Antibody swaps against a ribonuclease P protein

The target is the ribonuclease P protein component from Nitrosomonas: MNFKCQLSGDLLQIYTKPNGLGYARLGLIVSKKFERHATRRNRIKRILRETFRRKRGGDKIKEMDWLIRLRRPMIKSESKGLVTEMQLLMLELSDVTINN

The starting antibody Fv, with heavy (H:) and light (L:) chains each numbered sequentially: VH: QVQLPESGPRLVKPSETLSLTCSVSGESISKRATLWTWIRQHPGKGLEWIGNIYAVGLPFYSPSLKTRLTISIDTSKNQFYLRLNSATAADTAVYYCARATIVTDSYGQSVLTMDVWGQGTTVTVSS VL: DIVMTQSPLSLPVTPGEPASISCRSSQSLLIPNGPALLDWYLQKPGQSPQLLIYLASVRFSGVPDRFSGSGSGTYFTLKISRVEAEDVGVYYCMQDYHSPPTFGQGTKVEIK

All structures and outcomes here are computed predictions, not measurements.

Round 1. H:Ser110 forms backbone hydrogen bonds with target Lys4 and Gln6, and H:Val111 rests against target Phe3. Is predicted binding worse or better with H:S110I/H:V111T?

Prediction: Much worse. H:Ile110 meets target Cys5 but keeps only the Lys4 bond, while H:Thr111 trades Phe3 for a hydrogen bond to Gln6. Poorer backbone pairing may contribute.

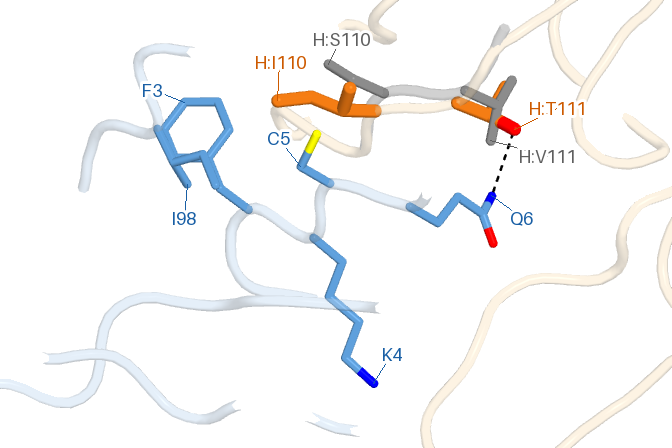
H:S110I/H:V111T near target Phe3, Lys4, Cys5 and Gln6, with old side chains gray, new ones orange and target residues blue. Here and below, any dashes link polar atoms that lie close in one sampled model; the text follows the consensus of the predictions, so the two can differ.

Round 2. H:Leu35 has no steady contact, H:Gln109 touches target Phe3, and L:Tyr97 hydrogen-bonds to target Gln13 and Arg69. Is H:L35Q/H:Q109R/L:Y97F predicted to strengthen or weaken binding?

Prediction: Weaken it. H:Gln35 bonds to the target's Ser8 backbone, but H:Arg109 leaves Phe3, and L:Phe97 holds only Arg69. These losses may outweigh the new bond.

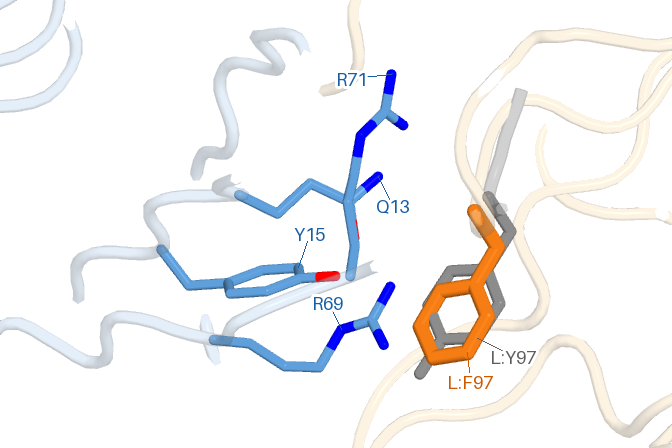
L:Y97F beside target Gln13, Tyr15, Arg69 and Arg71.

Round 3. H:Tyr54 lies against target Leu7, Ser8, Leu89 and Glu92 and bonds to the Ser8 backbone, while L:Tyr97 holds target Gln13 and Arg69. Would H:Y54F/L:Y97A be expected to raise or lower binding?

Prediction: Lower it sharply, most likely. H:Phe54, lacking the hydroxyl, loses target Leu7 and Ser8, and L:Ala97 hardly reaches the target. Thinning two contact patches at once probably explains the drop.

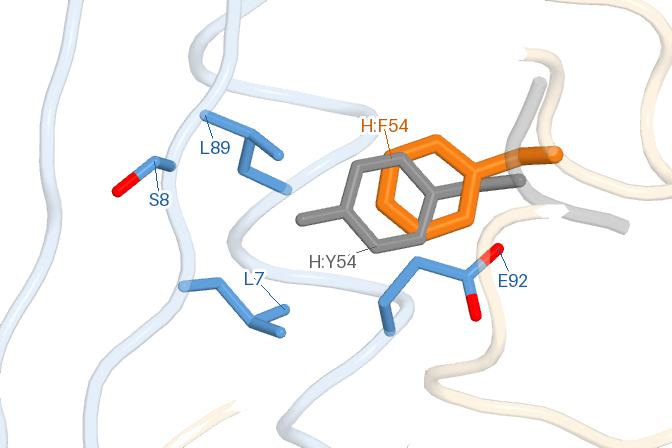
H:Y54F beside target Leu7, Ser8, Leu89 and Glu92.

Round 4. In the third heavy-chain loop, H:Val111 touches target Phe3 and H:Leu112 touches target Leu7. What is the predicted binding outcome of H:V111L/H:L112F?

Prediction: A large reduction. H:Leu111 leaves Phe3 and only grazes Leu7, H:Phe112 meets Leu7 and Ser8, and the antibody shifts. The larger pair may not fit along this target strand.

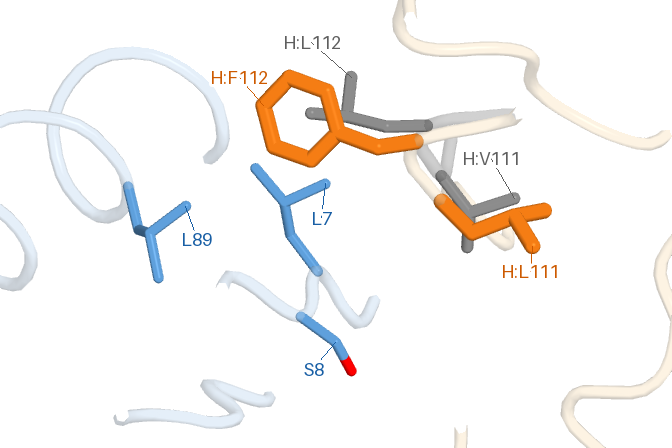
H:V111L/H:L112F near target Leu7, Ser8 and Leu89, with the old binder laid onto the new pose.

Round 5. H:Leu112 contacts target Leu7, L:Ile31 contacts target Phe3 and Tyr15, and L:Tyr97 bonds to target Gln13 and Arg69. With H:L112D/L:I31F/L:Y97L, would the modelled antibody hold on more firmly?

Prediction: No, far less firmly. No reliable bound arrangement emerges, so contacts cannot explain the result. Placing a charge beside the greasy Leu7 is one possible cost.

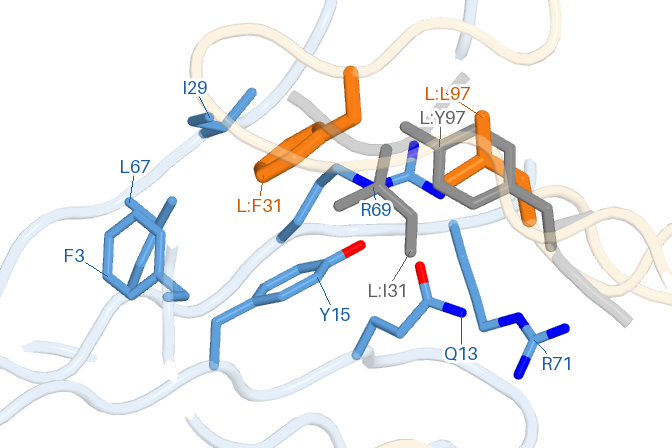
L:I31F/L:Y97L near target Phe3, Gln13, Tyr15 and Arg69.

Round 6. H:Ala100 has no steady contact, and H:Ser110 pairs with the backbone of target Lys4 and Gln6. Does H:A100Q/H:S110P raise predicted binding?

Prediction: It doesn't; it lowers it greatly. H:Gln100 finds no partner, H:Pro110 touches Cys5 but loses both backbone bonds, and the pose moves. Proline has no amide hydrogen to donate, which probably disrupts the pairing.

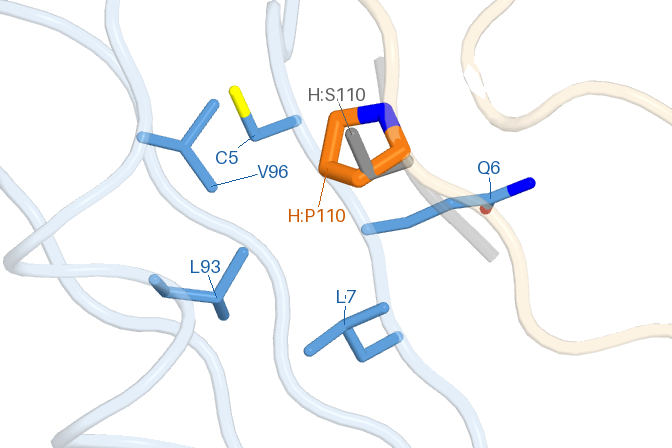
H:S110P near target Cys5, Gln6 and Leu7, with the old binder laid onto the new pose.

Round 7. H:Tyr107 makes no lasting contact, H:Ser110 bonds to target Lys4 and Gln6, and H:Leu112 meets target Leu7. Is modelled binding worse or better with H:Y107V/H:S110G/H:L112W?

Prediction: Far worse. H:Val107 stays unengaged, H:Gly110 loses the backbone bonds, and H:Trp112 keeps Leu7 in a shifted pose. Flexible glycine and bulky tryptophan could each unsettle the loop.

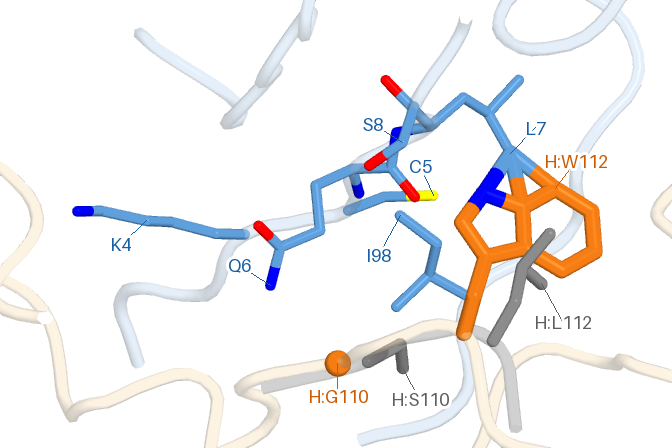
H:S110G/H:L112W along target Lys4 through Ser8.

Round 8. H:Leu112 touches target Leu7, and L:Tyr97 holds target Gln13 and Arg69. L:Ser99 hydrogen-bonds to target Asp10 and lies against Arg71 and Arg72. Is H:L112T/L:Y97S/L:S99D predicted to strengthen or weaken binding?

Prediction: Weaken it greatly. The complex cannot be placed with confidence, leaving the cause uncertain. L:Asp99 might repel target Asp10 despite the nearby arginines, and L:Ser97 offers little packing surface.

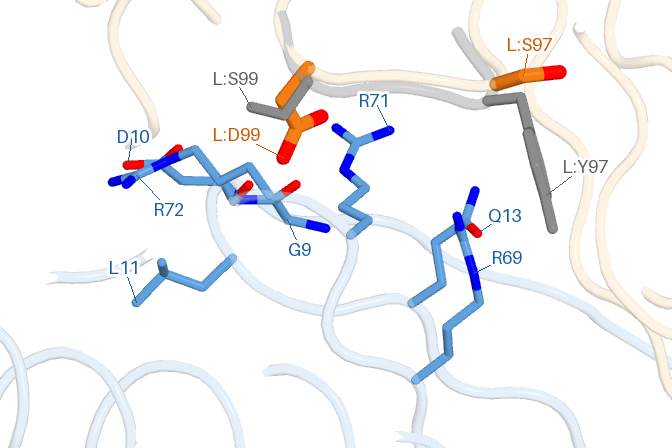
L:Y97S/L:S99D near target Asp10, Gln13, Arg69 and Arg71, with the variant laid onto the earlier pose.

Round 9. H:Tyr54 spans target Leu7, Ser8, Leu89 and Glu92, L:Gln27 bonds to target Lys33, and L:Pro35 brushes target Phe3. Would H:Y54H/L:Q27D/L:P35L be expected to raise or lower binding?

Prediction: Lower it steeply, most likely. There is no dependable pose to inspect. The smaller, more polar histidine may replace tyrosine poorly among the target's leucines.

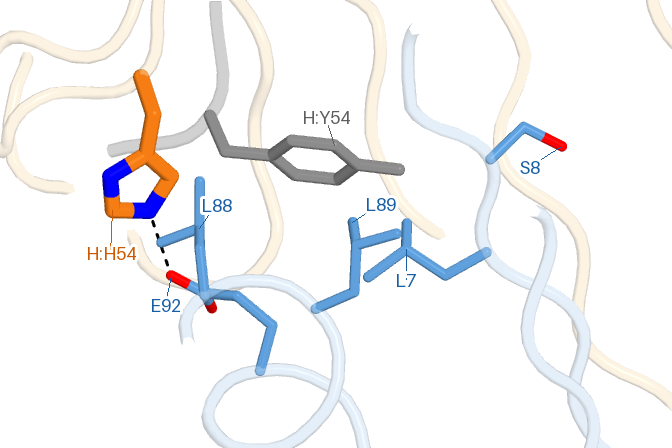
H:Y54H beside target Leu7, Ser8, Leu89 and Glu92.

Round 10. H:Ala33 touches target Leu7 and Val96 and bonds through its backbone to target Glu92, while H:Phe60 covers target Gly9 and Asp10. What is the computed binding outcome of H:A33M/H:F60Y?

Prediction: A reduction. H:Met33 adds target Cys5 and Leu93, and H:Tyr60 adds target Arg71, but H:Val56 loses its backbone bond to Glu92. The contacts do not clearly explain the decline.

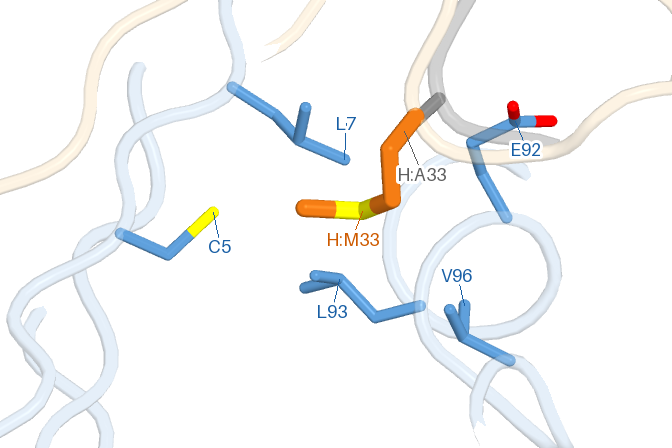
H:A33M among target Cys5, Leu7, Glu92, Leu93 and Val96.

Round 11. H:Val111 touches target Phe3, H:Leu112 touches target Leu7, and L:His98 only skims target Arg69 and Arg71. With H:V111T/H:L112N/L:H98E, is the antibody expected to hold on more firmly?

Prediction: Yes, more firmly, and this becomes the working design. In a shifted pose, H:Thr111 hydrogen-bonds to target Gln6, and H:Asn112 keeps Leu7 while bonding to the Ser8 backbone. L:Glu98 forms a salt bridge with target Lys33 and rests against Phe34. Well-matched polar partners probably help, though no single swap can be credited.

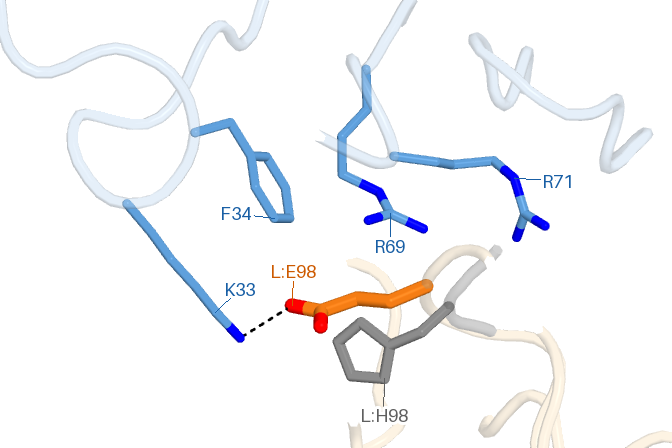
L:H98E with target Lys33, Phe34, Arg69 and Arg71.

Round 12. In the working design, H:Gln109 touches target Phe3 and L:Gln27 hydrogen-bonds to target Lys33. Does H:Q109V/L:Q27E raise predicted binding?

Prediction: It doesn't; binding is flat, and the swaps are not kept. H:Val109 retains Phe3, and L:Glu27 makes a salt bridge with Lys33. That lysine already pairs with L:Glu98, so a second acid may add little.

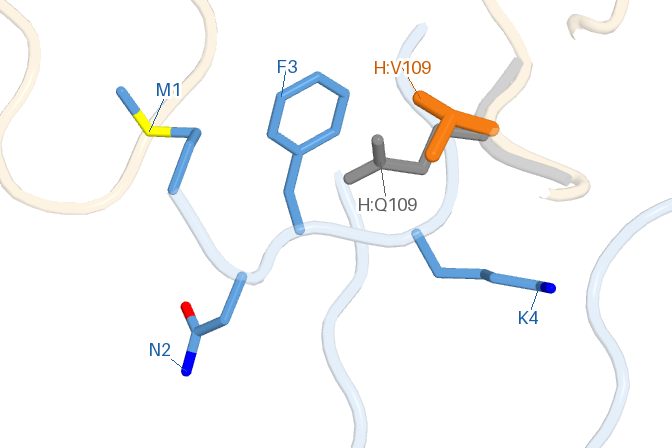
H:Q109V beside target Met1 through Lys4.

Round 13. H:Ile102 nestles against target Leu7, Glu92 and Val96, while L:Glu98 engages target Lys33 and Phe34. Is predicted binding worse or better with H:I102W/L:E98Q?

Prediction: Worse. The pose shifts, and H:Trp102 exchanges Leu7 and Glu92 for target Gln6 and Leu93. Neutral L:Gln98 keeps Phe34 but loses the salt bridge. Either the bulk or the missing charge could be responsible.

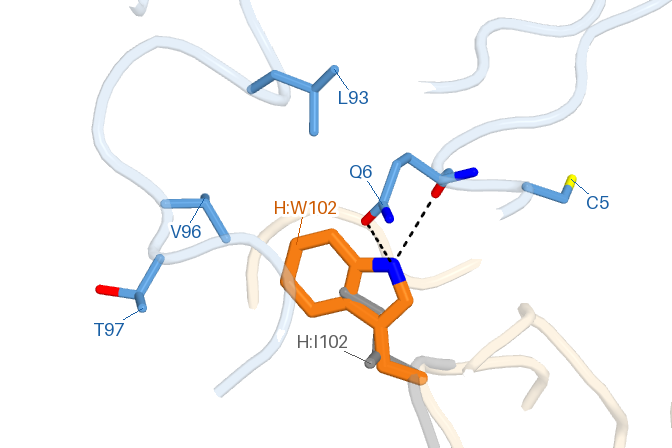
H:I102W near target Gln6, Leu93 and Val96, with the old binder laid onto the new pose.

Round 14. H:Asn112 touches target Leu7 and bonds to the Ser8 backbone. L:Ile31 now meets target Gln6 and Gln13, and L:Leu37 meets Gln6. Is H:N112T/L:I31F/L:L37P predicted to strengthen or weaken binding?

Prediction: Neither; it stays about the same, and the working design stands. H:Thr112 preserves the Ser8 bond, L:Phe31 reaches target Tyr15 and Leu67 instead, and L:Pro37 nearly loses Gln6. Gains and losses may cancel.

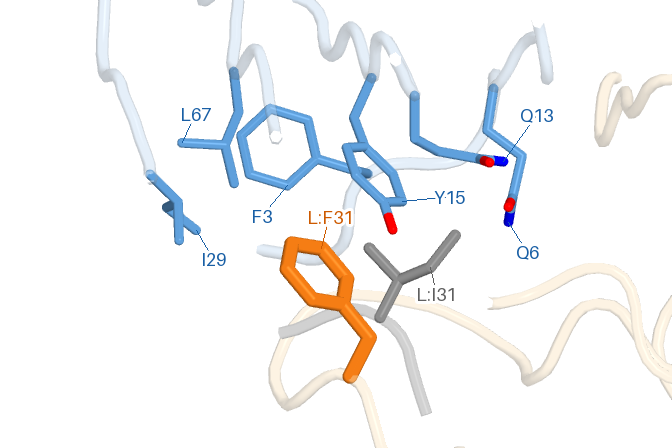
L:I31F near target Gln6, Gln13, Tyr15 and Leu67.

Round 15. H:Leu35 rests on target Gly9, H:Ser110 pairs with target Lys4 and Gln6 and touches Cys5, and H:Asn112 holds target Leu7 and Ser8. Would H:L35E/H:S110F/H:N112D be expected to raise or lower binding?

Prediction: Lower it sharply, most likely. H:Asp112 keeps the same contacts, but H:Glu35 sits near the like-charged target Glu85, and H:Phe110 reaches Val96 while losing the Gln6 bond. Repulsion and poorer backbone pairing are plausible causes.

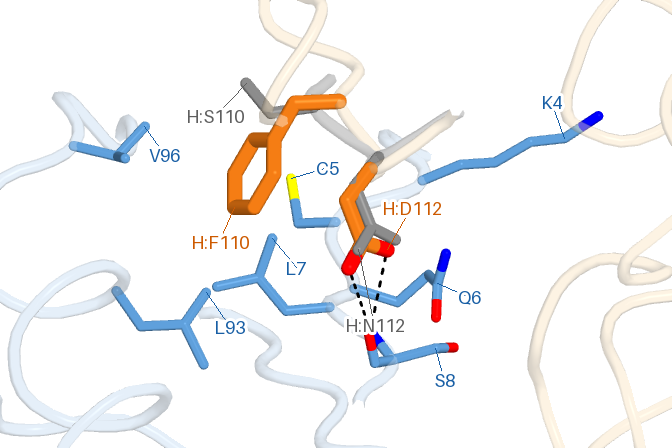
H:S110F/H:N112D near target Lys4 through Ser8 and Val96.

Round 16. H:Ser110 pairs with target Lys4 and Gln6 and touches Cys5. L:Tyr97 now bonds through its backbone to target Arg69 and Arg71 and lies against Arg69. What is the predicted binding outcome of H:S110I/L:Y97F?

Prediction: An improvement, and both swaps are kept. H:Ile110 preserves the pairing and adds target Val96, while L:Phe97 retains the tyrosine's contacts. Extra hydrophobic packing probably helps. Both swaps appeared in earlier losing variants, so their value seems to depend on the pose and accompanying changes.

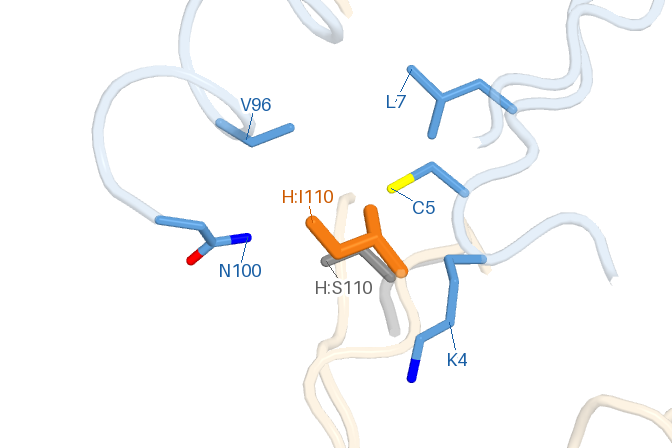
H:S110I near target Lys4, Cys5, Leu7 and Val96.

The best design overall carries H:S110I/H:V111T/H:L112N/L:Y97F/L:H98E and is predicted to bind far better than the start: VH: QVQLPESGPRLVKPSETLSLTCSVSGESISKRATLWTWIRQHPGKGLEWIGNIYAVGLPFYSPSLKTRLTISIDTSKNQFYLRLNSATAADTAVYYCARATIVTDSYGQITNTMDVWGQGTTVTVSS VL: DIVMTQSPLSLPVTPGEPASISCRSSQSLLIPNGPALLDWYLQKPGQSPQLLIYLASVRFSGVPDRFSGSGSGTYFTLKISRVEAEDVGVYYCMQDFESPPTFGQGTKVEIK

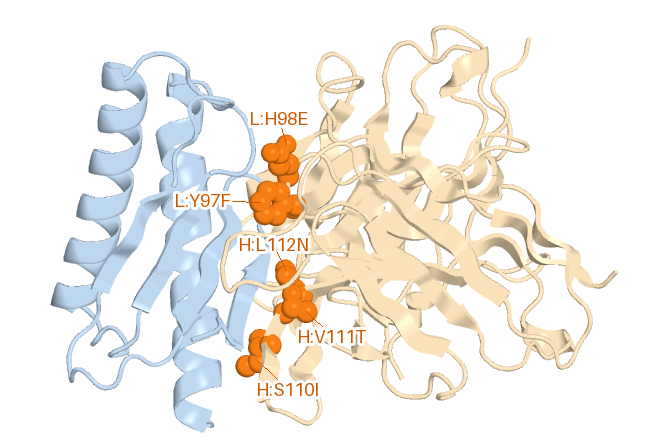
The final complex, with the target pale blue, the binder pale orange and side chains that differ from the start as orange spheres.

The predictions favor a heavy-chain loop that hydrogen-bonds along target Lys4 to Ser8. That means isoleucine at H:110, reaching Cys5 and Val96 with its backbone pairing intact, and small, neutral polar side chains at H:111 and H:112. Against the target helix, they favor H:Tyr54 at Glu85 and Leu88, hydrophobic H:Ile102 near Glu92, and positive H:Arg32 opposite Glu92 and Asp95. On the light chain, they favor acids at L:96 and L:98 for target Arg71 and Lys33, an aromatic ring at L:97 against Arg69, and serine at L:99 for Asp10.

Although these swaps were never tested singly, the predictions discourage proline, glycine or phenylalanine at H:110, aromatics or aspartate at H:112, replacing H:Tyr54, and acids facing target Glu85 or Asp10.